Q: The target is a cupin domain-containing protein from Pseudonocardia.

Target sequence: MRERAGRARFAITLHGGERPSEVQWYFREQSTLPVAIQRWELPPGGSEGMHAHPPGAEALEEVYVLLEGAAVMTVDGERFDLGPGDAVLAPPGTQHDLVNPGPAPASVLVVWGPPGTAMDWASFRTGRASRDAAERDAAAQGTGE

Starting minibinder: GLTKEERRDQLAFIVYRNGLSGLSPKDKSFLKENLKDNPELVEDLMKDMSDEQKEIFKKIVFG

Structure prediction before any mutation:
């Protein structure tokens, strides 16, 4: 399935930041990935507002990727000036704020969710590793694929 | 105005991204107004909550 840019979006004033942002939540009801995948559009001078997510059941980890425009991300007092393609990690419990200081809208991909157990990447059969595992399994089971 | 889908996503954003412990009185009123007569969406939003979170959420929506 496909979702077009600008479909199913809503305006929201984030954590008391300047001016409402437009948010598109990609596949909120359809995806089983353990994260939210969203596009945020901040107007010129828009901001998220300085905040942290409390520890425990409401803890969140967030990745911000600038797609278009310019942005400034502050994480625990450290400032990051972002151009298109740049990304920032906001670890759980950090004080952070996203600001669009530019004269044009900023478009940001935001991926967020509860902090989790490290993924077992060894269980994901990459191209070469998957072929090698399939060959071993075939030899052990006599399936010869 | 927002479509039904857009409103559902907006309410979910307030609950999960802003979090229940950080809601302003304005956000609490907004949740109540949009959820008190929408039991299907209330159930959907609660399914991943702890028992403590569910009690806080029900107080906001129905209290």
């Amino acid at each position: 399935m496909r979702e077009r840019a600008g479909r199913a979006r809503f305006a929201i004033t984030l954590h008391g930041g300047e001016r409402p942002s437009e948010v598109q939540w990609y596949f909120r009801e359809q995806s089983t990935l353990p994260v939210a995948i969203q596009r945020w559009e901040l107007p010129p001078g828009g901001s998220e507002g300085m905040h942290a997510h409390p520890p425990g059941a409401e803890a969140l980890e967030e990745v911000y990727v600038l797609l278009e425009g310019a942005a400034v991300m502050t994480v625990d007092g450290e400032r990051f000036d972002l151009g298109p393609g740049d990304a920032v990690l906001a670890p759980p419990g950090t004080q952070h704020d996203l600001v669009n200081p530019g004269p044009a809208p900023a478009s940001v991909l935001v991926v967020w969710g509860p902090p989790g157990t490290a993924m077992d990447w060894a269980s994901f059969r990459t191209g070469r590793a998957s072929r090698d595992a399939a060959e071993r399994d075939a030899a052990a089971q006599g399936t010869g694929e | 105005g927002l479509t039904k889908e857009e409103r559902r996503d907006q309410l979910a954003f307030i609950v999960y991204r802003n979090g229940l412990s950080g809601l302003s009185p304005k956000d609490k009123s907004f949740l109540k107004e949009n959820l008190k007569d929408n039991p299907e969406l209330v159930e959907d939003l609660m399914k991943d909550m702890s028992d403590e979170q569910k009690e806080i959420f029900k107080k906001i929506v129905f209290g």

A: All structures and binding outcomes here are computed, not measured.

Q: The first candidate makes two replacements in the binder's first helix, I14->Y and R17->F. I14 rests against target I12, while R17 forms salt bridges with target E48 and E62 and hydrogen bonds with H15, H51, H53 and Y64. What happens?

A: Predicted binding is about unchanged, so the starting design stays. Y14 still meets target I12. F17 gives up the salt bridges and side-chain hydrogen bonds but lies against target H15, W40, H53, L60, E62 and W112. Ring packing may offset the lost polar contacts, though the two replacements cannot be judged separately.

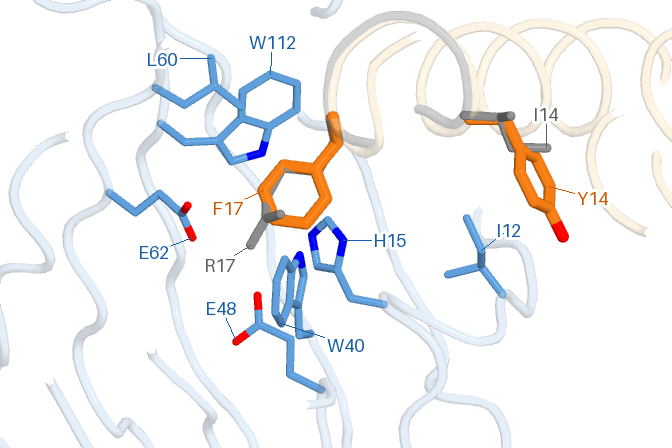
R17->F and I14->Y near target I12, H15, W40 and E62, with old side chains gray, new ones orange and target residues blue. Each close-up shows one of several predicted models, with close polar atoms joined by dashes; the text follows the consensus of the predictions, so the two can differ.

Q: What about I14->P, at that same contact with target I12?

A: It ranks far lower, with no reliable bound structure, and is dropped. Proline lacks a backbone amide hydrogen and probably disrupts the helix that carries most of the interface.

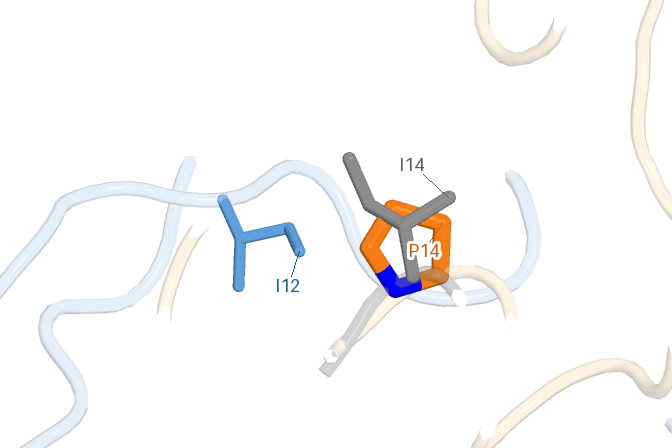
I14->P beside target I12, overlaid on the earlier design's pose.

Q: R8, also in the first helix, only grazes target R28 and E29. How does R8->A fare?

A: Predicted affinity falls sharply, and the binder cannot be placed with confidence, so R8 stays. Such light contacts do not explain the size of the loss, although a positive charge near target E29 may matter.

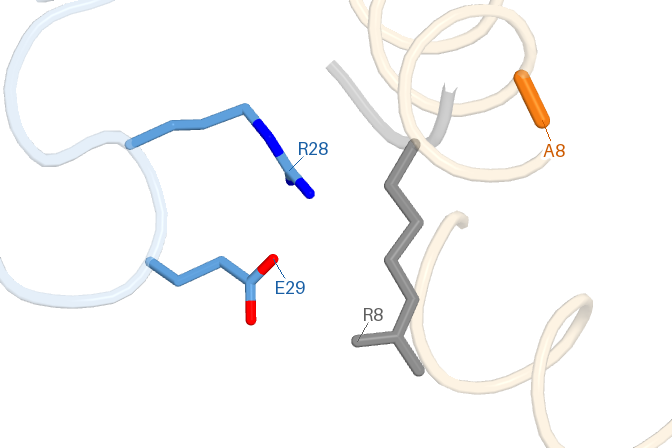
R8->A near target R28 and E29, overlaid on the earlier design's pose.

Q: D27, in the second helix, has no consistent contact with the target. What does D27->Y do?

A: It is predicted to strengthen binding, and this becomes the best design so far. Y27 hydrogen bonds to the backbone of target T13. Binder E6 also gains a bond to the backbone of target R9, while R17 loses its side-chain bonds to target H51 and H53. The longer tyrosine seems to give the second helix a foothold on a loop that aspartate could not reach.

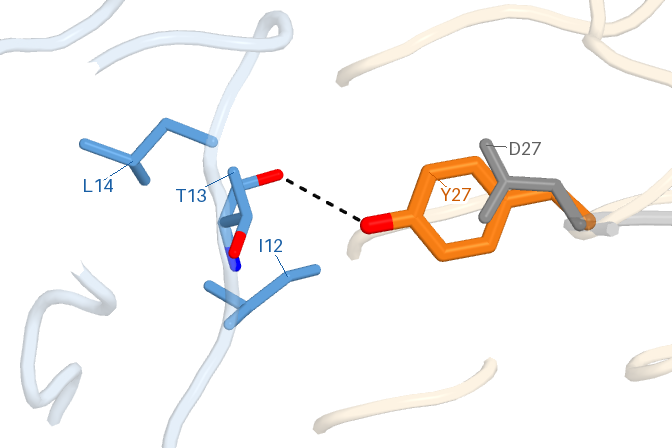
D27->Y beside target I12, T13 and L14.

Q: With Y27 in place, the next replacement is N18->T in the first helix. N18 hydrogen bonds to the backbone of target L14 and leans on H15. Does that matter?

A: The candidate ranks about level, and N18 is kept. T18 only brushes target H15, and binder E6 loses its bond to target R9. The asparagine's contacts appear dispensable in this setting.

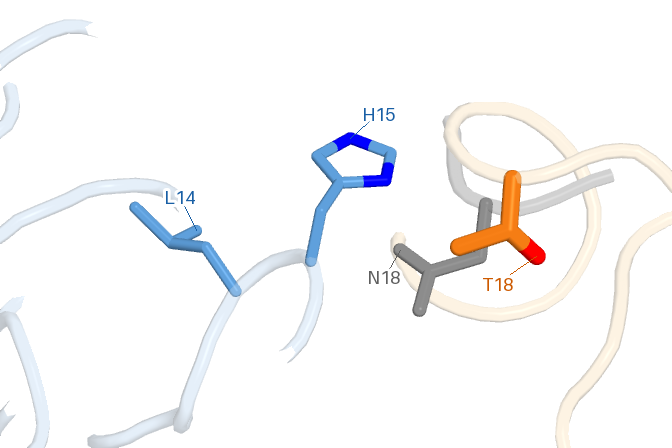
N18->T beside target L14 and H15.

Q: G19->N and D44->Y come together. G19, in a loop, scarcely reaches target E58. D44, in the third helix, forms a salt bridge with target R28 but sits near the like-charged E29. What is the result?

A: The pair is a poorer predicted binder and is set aside. N19 presses against target E58, and Y44 contacts and hydrogen bonds with target R28 and E29. However, the salt bridge goes, as do binder S21's bonds to target E58 and E6's bond to target R9. Replacing the flexible glycine may disturb the loop, but either change could be responsible.

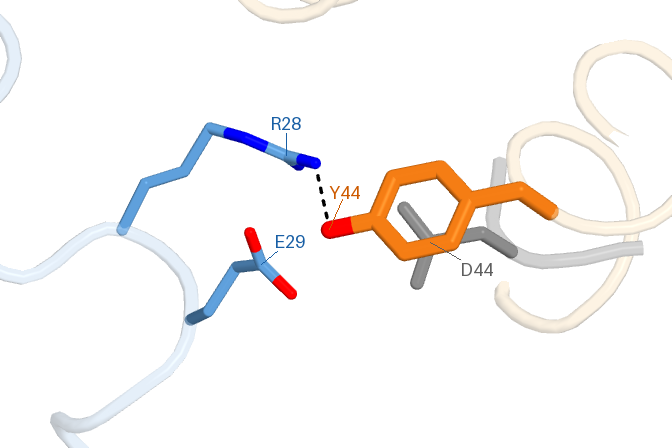
D44->Y beside target R28 and E29.

Q: E6, early in the first helix, lies against target A8 and R9 and hydrogen bonds to the R9 backbone. How does E6->D compare?

A: Predicted binding is reduced, so E6 remains. D6 touches only target A8, and binder E5 loses a salt bridge with target R7. Aspartate has the same charge but is one carbon shorter, which suggests that reach matters here.

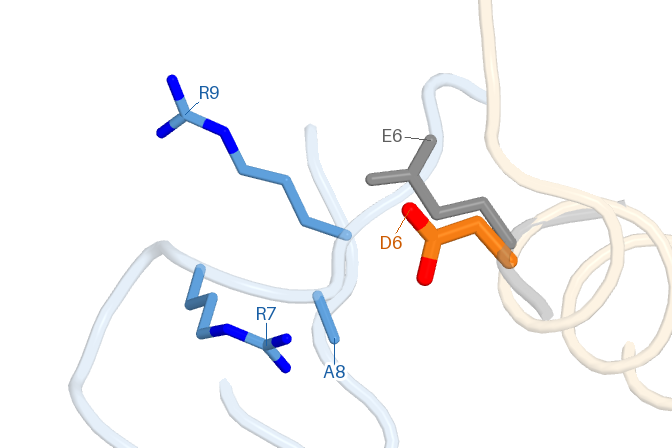
E6->D beside target R7, A8 and R9.

Q: R17 now has salt bridges with target E48 and E62, hydrogen bonds with H15 and Y64, and packing against W40 and W112. What about R17->H?

A: Predicted affinity rises, and H17 joins Y27 in the best design so far. The histidine hydrogen bonds to target H15 and E62 and nestles among W40, H53, L60 and W112, although binder Y27 loses its bond to target T13. This pocket is both aromatic and polar, so a compact ring that also forms hydrogen bonds plausibly suits it.

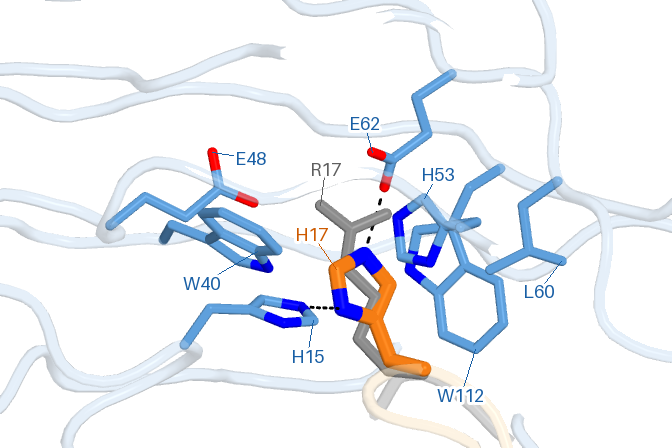
R17->H among target H15, W40, H53, E62 and W112.

Q: The next candidate combines Q10->K and A12->S in the first helix. Q10 touches target F10 and hydrogen bonds to the backbone of A11, while binder A12 sits against target W25 and R28. How does it rank?

A: It ranks higher, and both replacements are carried forward. K10 preserves the glutamine's contacts. S12 preserves the alanine's and adds a hydrogen bond to target R28. Binder D9 and D44 also no longer sit close to target E29. The new bond and reduced repulsion may both help, but neither replacement is tested alone.

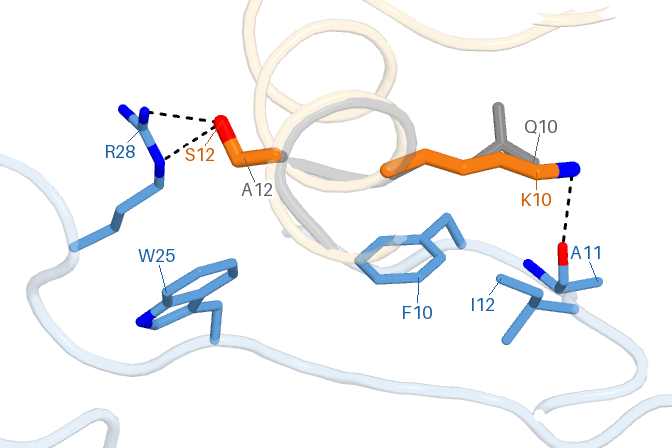
A12->S and Q10->K near target F10, A11, W25 and R28.

Q: Binder R8 now lies against target R28 and forms a salt bridge with E29. What follows from R8->Y?

A: It is predicted to weaken binding and is not kept. Y8 touches both target residues but cannot form the salt bridge. Together with the alanine result, this suggests that the position favors a long, positive side chain.

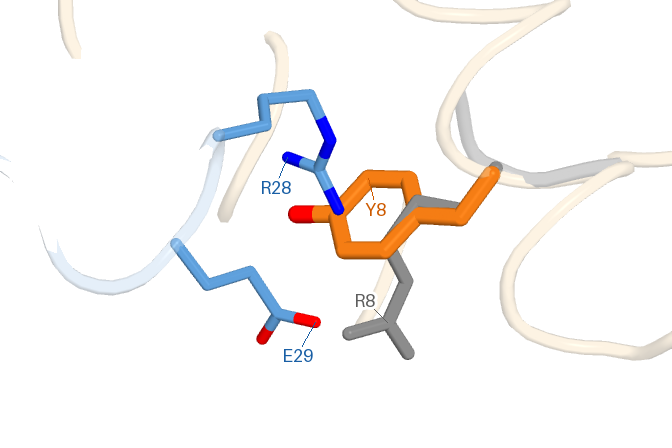
R8->Y beside target R28 and E29.

Q: F13, in the first helix, is surrounded by target F10, I12, L14, V23, Q38 and W40. S21, in the following loop, hydrogen bonds to target E58 through both backbone and side chain. What do F13->S and S21->Y do together?

A: Predicted affinity drops steeply, no dependable complex emerges, and both are discarded. Serine would leave a largely hydrophobic pocket unfilled, and tyrosine might crowd target E58. Their shares of the loss cannot be separated.

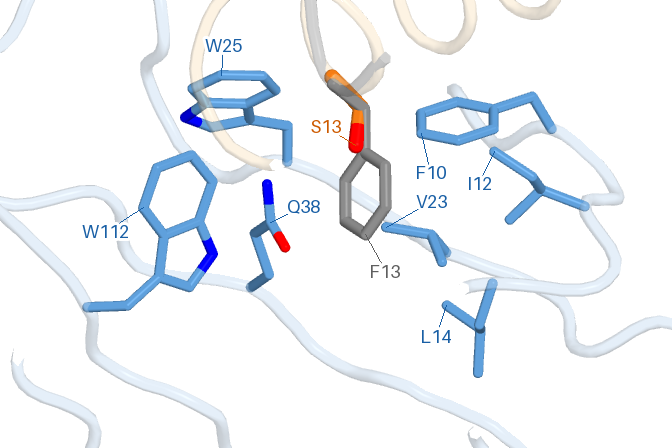
F13->S among target F10, I12, L14 and V23, overlaid on the earlier design's pose.

Q: And F13->W on its own, in the same pocket?

A: Predicted binding is essentially unchanged, so F13 stays. W13 retains target F10, I12, L14 and W40, trades V23 for H15, and hydrogen bonds to Q38. Binder L2, E6 and N18 each lose a contact. The pocket seems to accept a larger aromatic ring, with gains and losses roughly cancelling.

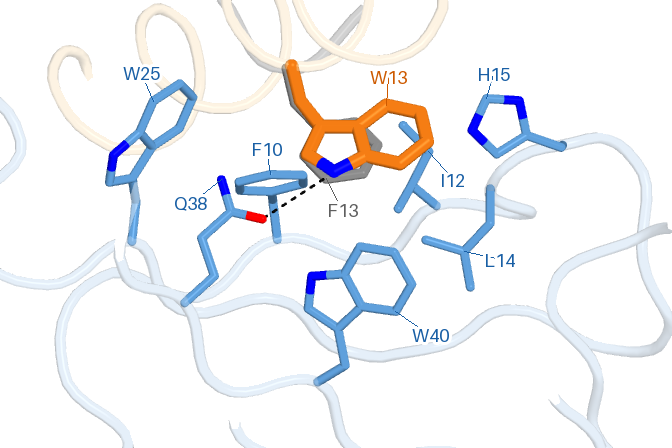
F13->W among target F10, I12, L14, Q38 and W40.

Q: H17 hydrogen bonds to target H15 and E62 and fits against W40, H53, L60 and W112. How does H17->M do?

A: It ranks lower, and histidine is retained. M17 still touches target H15, W40, E62 and W112, but loses both side-chain hydrogen bonds and the packing with H53 and L60. A flexible, nonpolar chain apparently fills this pocket less well than a polar ring.

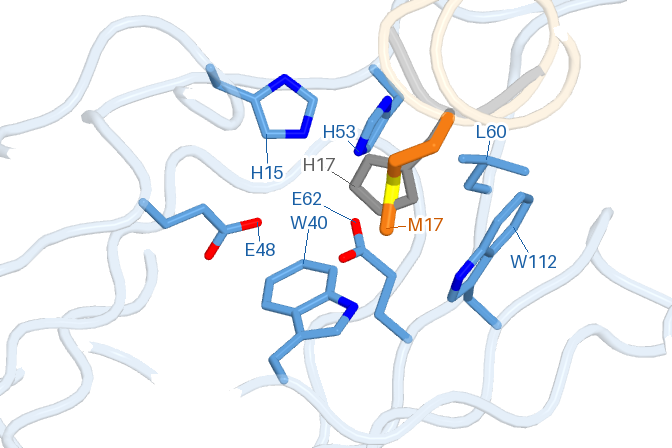
H17->M among target H15, W40, H53, L60 and E62.

Q: What about E6->H, where the glutamate rests on target A8 and R9 and bonds to the R9 backbone?

A: This is a much poorer predicted binder, so E6 stays. H6 keeps the hydrogen bond but loses the packing on both residues, and binder E5 again loses its salt bridge with target R7. Given the aspartate result, this arginine-rich loop probably favors both the length and the charge of glutamate.

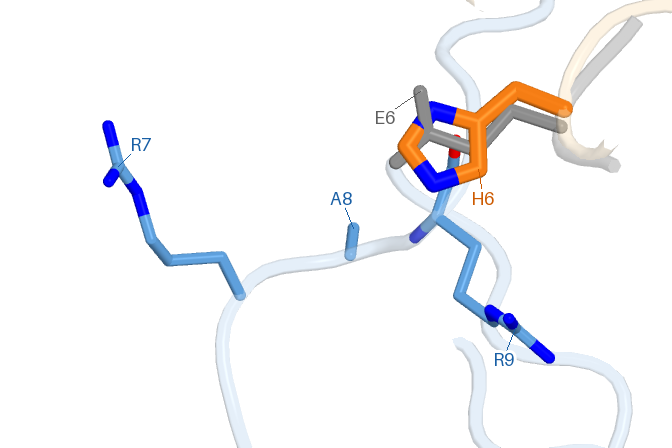
E6->H beside target R7, A8 and R9.

Q: D9->A is paired with N18->T, both in the first helix. D9 touches target F10, and N18 still contacts target H15 and the L14 backbone. What is the outcome?

A: Predicted binding is reduced, and neither is adopted. A9 still meets target F10, but T18 is only marginally in contact with target L14 and H15. Binder L2 loses target F10, and E6 loses target R9. N18->T made little difference earlier, which casts suspicion on D9->A, but that comparison involved a different design.

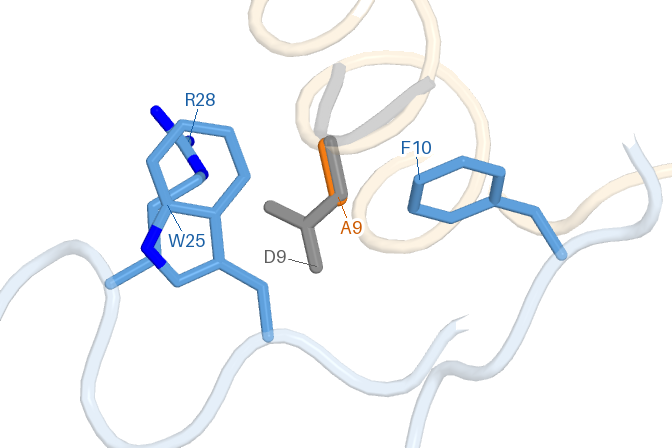
D9->A near target F10, W25 and R28.

Q: M46, in the third helix, and I56, in the fourth, have no lasting contact with the target. What do M46->A and I56->K do?

A: Predicted affinity rises, and both are kept. Neither A46 nor K56 makes a consistent target contact, so the interface does not explain the gain. One or both may affect how the binder's own helices settle.

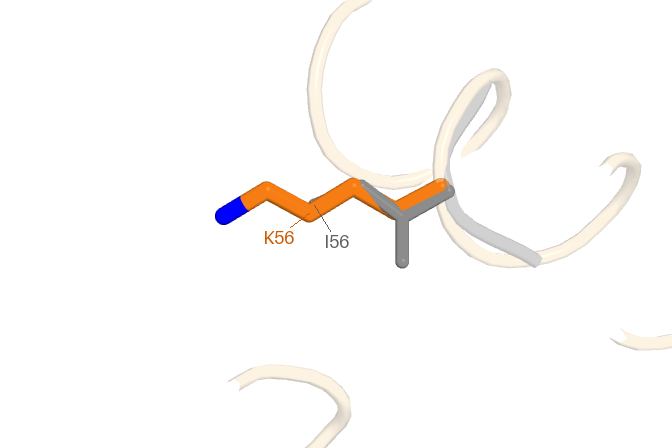
I56->K, with no target residue close enough to be drawn.

Q: Which design comes out best overall?

A: The one carrying Q10->K, A12->S, R17->H, D27->Y, M46->A and I56->K. It ranks far above the start, and its interface is predicted with confidence.

Final sequence: GLTKEERRDKLSFIVYHNGLSGLSPKYKSFLKENLKDNPELVEDLAKDMSDEQKEKFKKIVFG

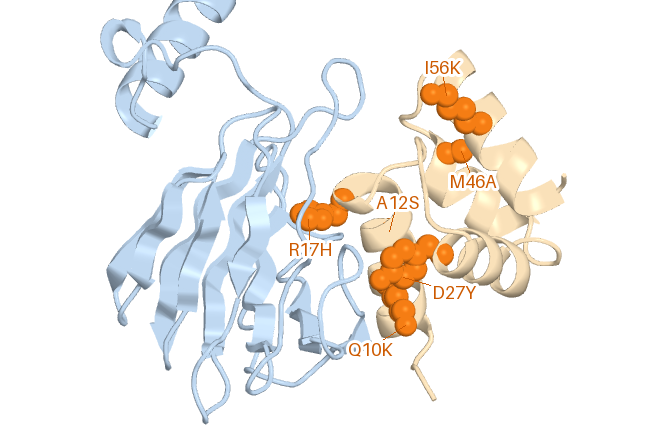
The final complex, with the target pale blue, the binder pale orange and side chains that differ from the start as orange spheres.

Q: What does this target want from a binder?

A: The predictions favor an intact first helix presenting two rings. Position 13 suits phenylalanine or tryptophan against target F10, I12, L14 and W40. At position 17, histidine does best of the residues tried, combining packing with hydrogen bonds to target H15 and E62.

Around those anchors, they favor glutamate at 6 for target A8 and R9, arginine at 8 for target E29, and tyrosine at 27, which in the final design touches target I12 and hydrogen bonds to T13 and L14. Binder D9 and S12 engage target R28, K10 meets target F10 and A11, and the loop at 20 and 21 holds target E58, though these contributions are not isolated.

The predictions argue against proline at 14, aspartate or histidine at 6, alanine or tyrosine at 8, and methionine at 17. They also disfavor the pairs F13->S with S21->Y, G19->N with D44->Y, and D9->A with N18->T.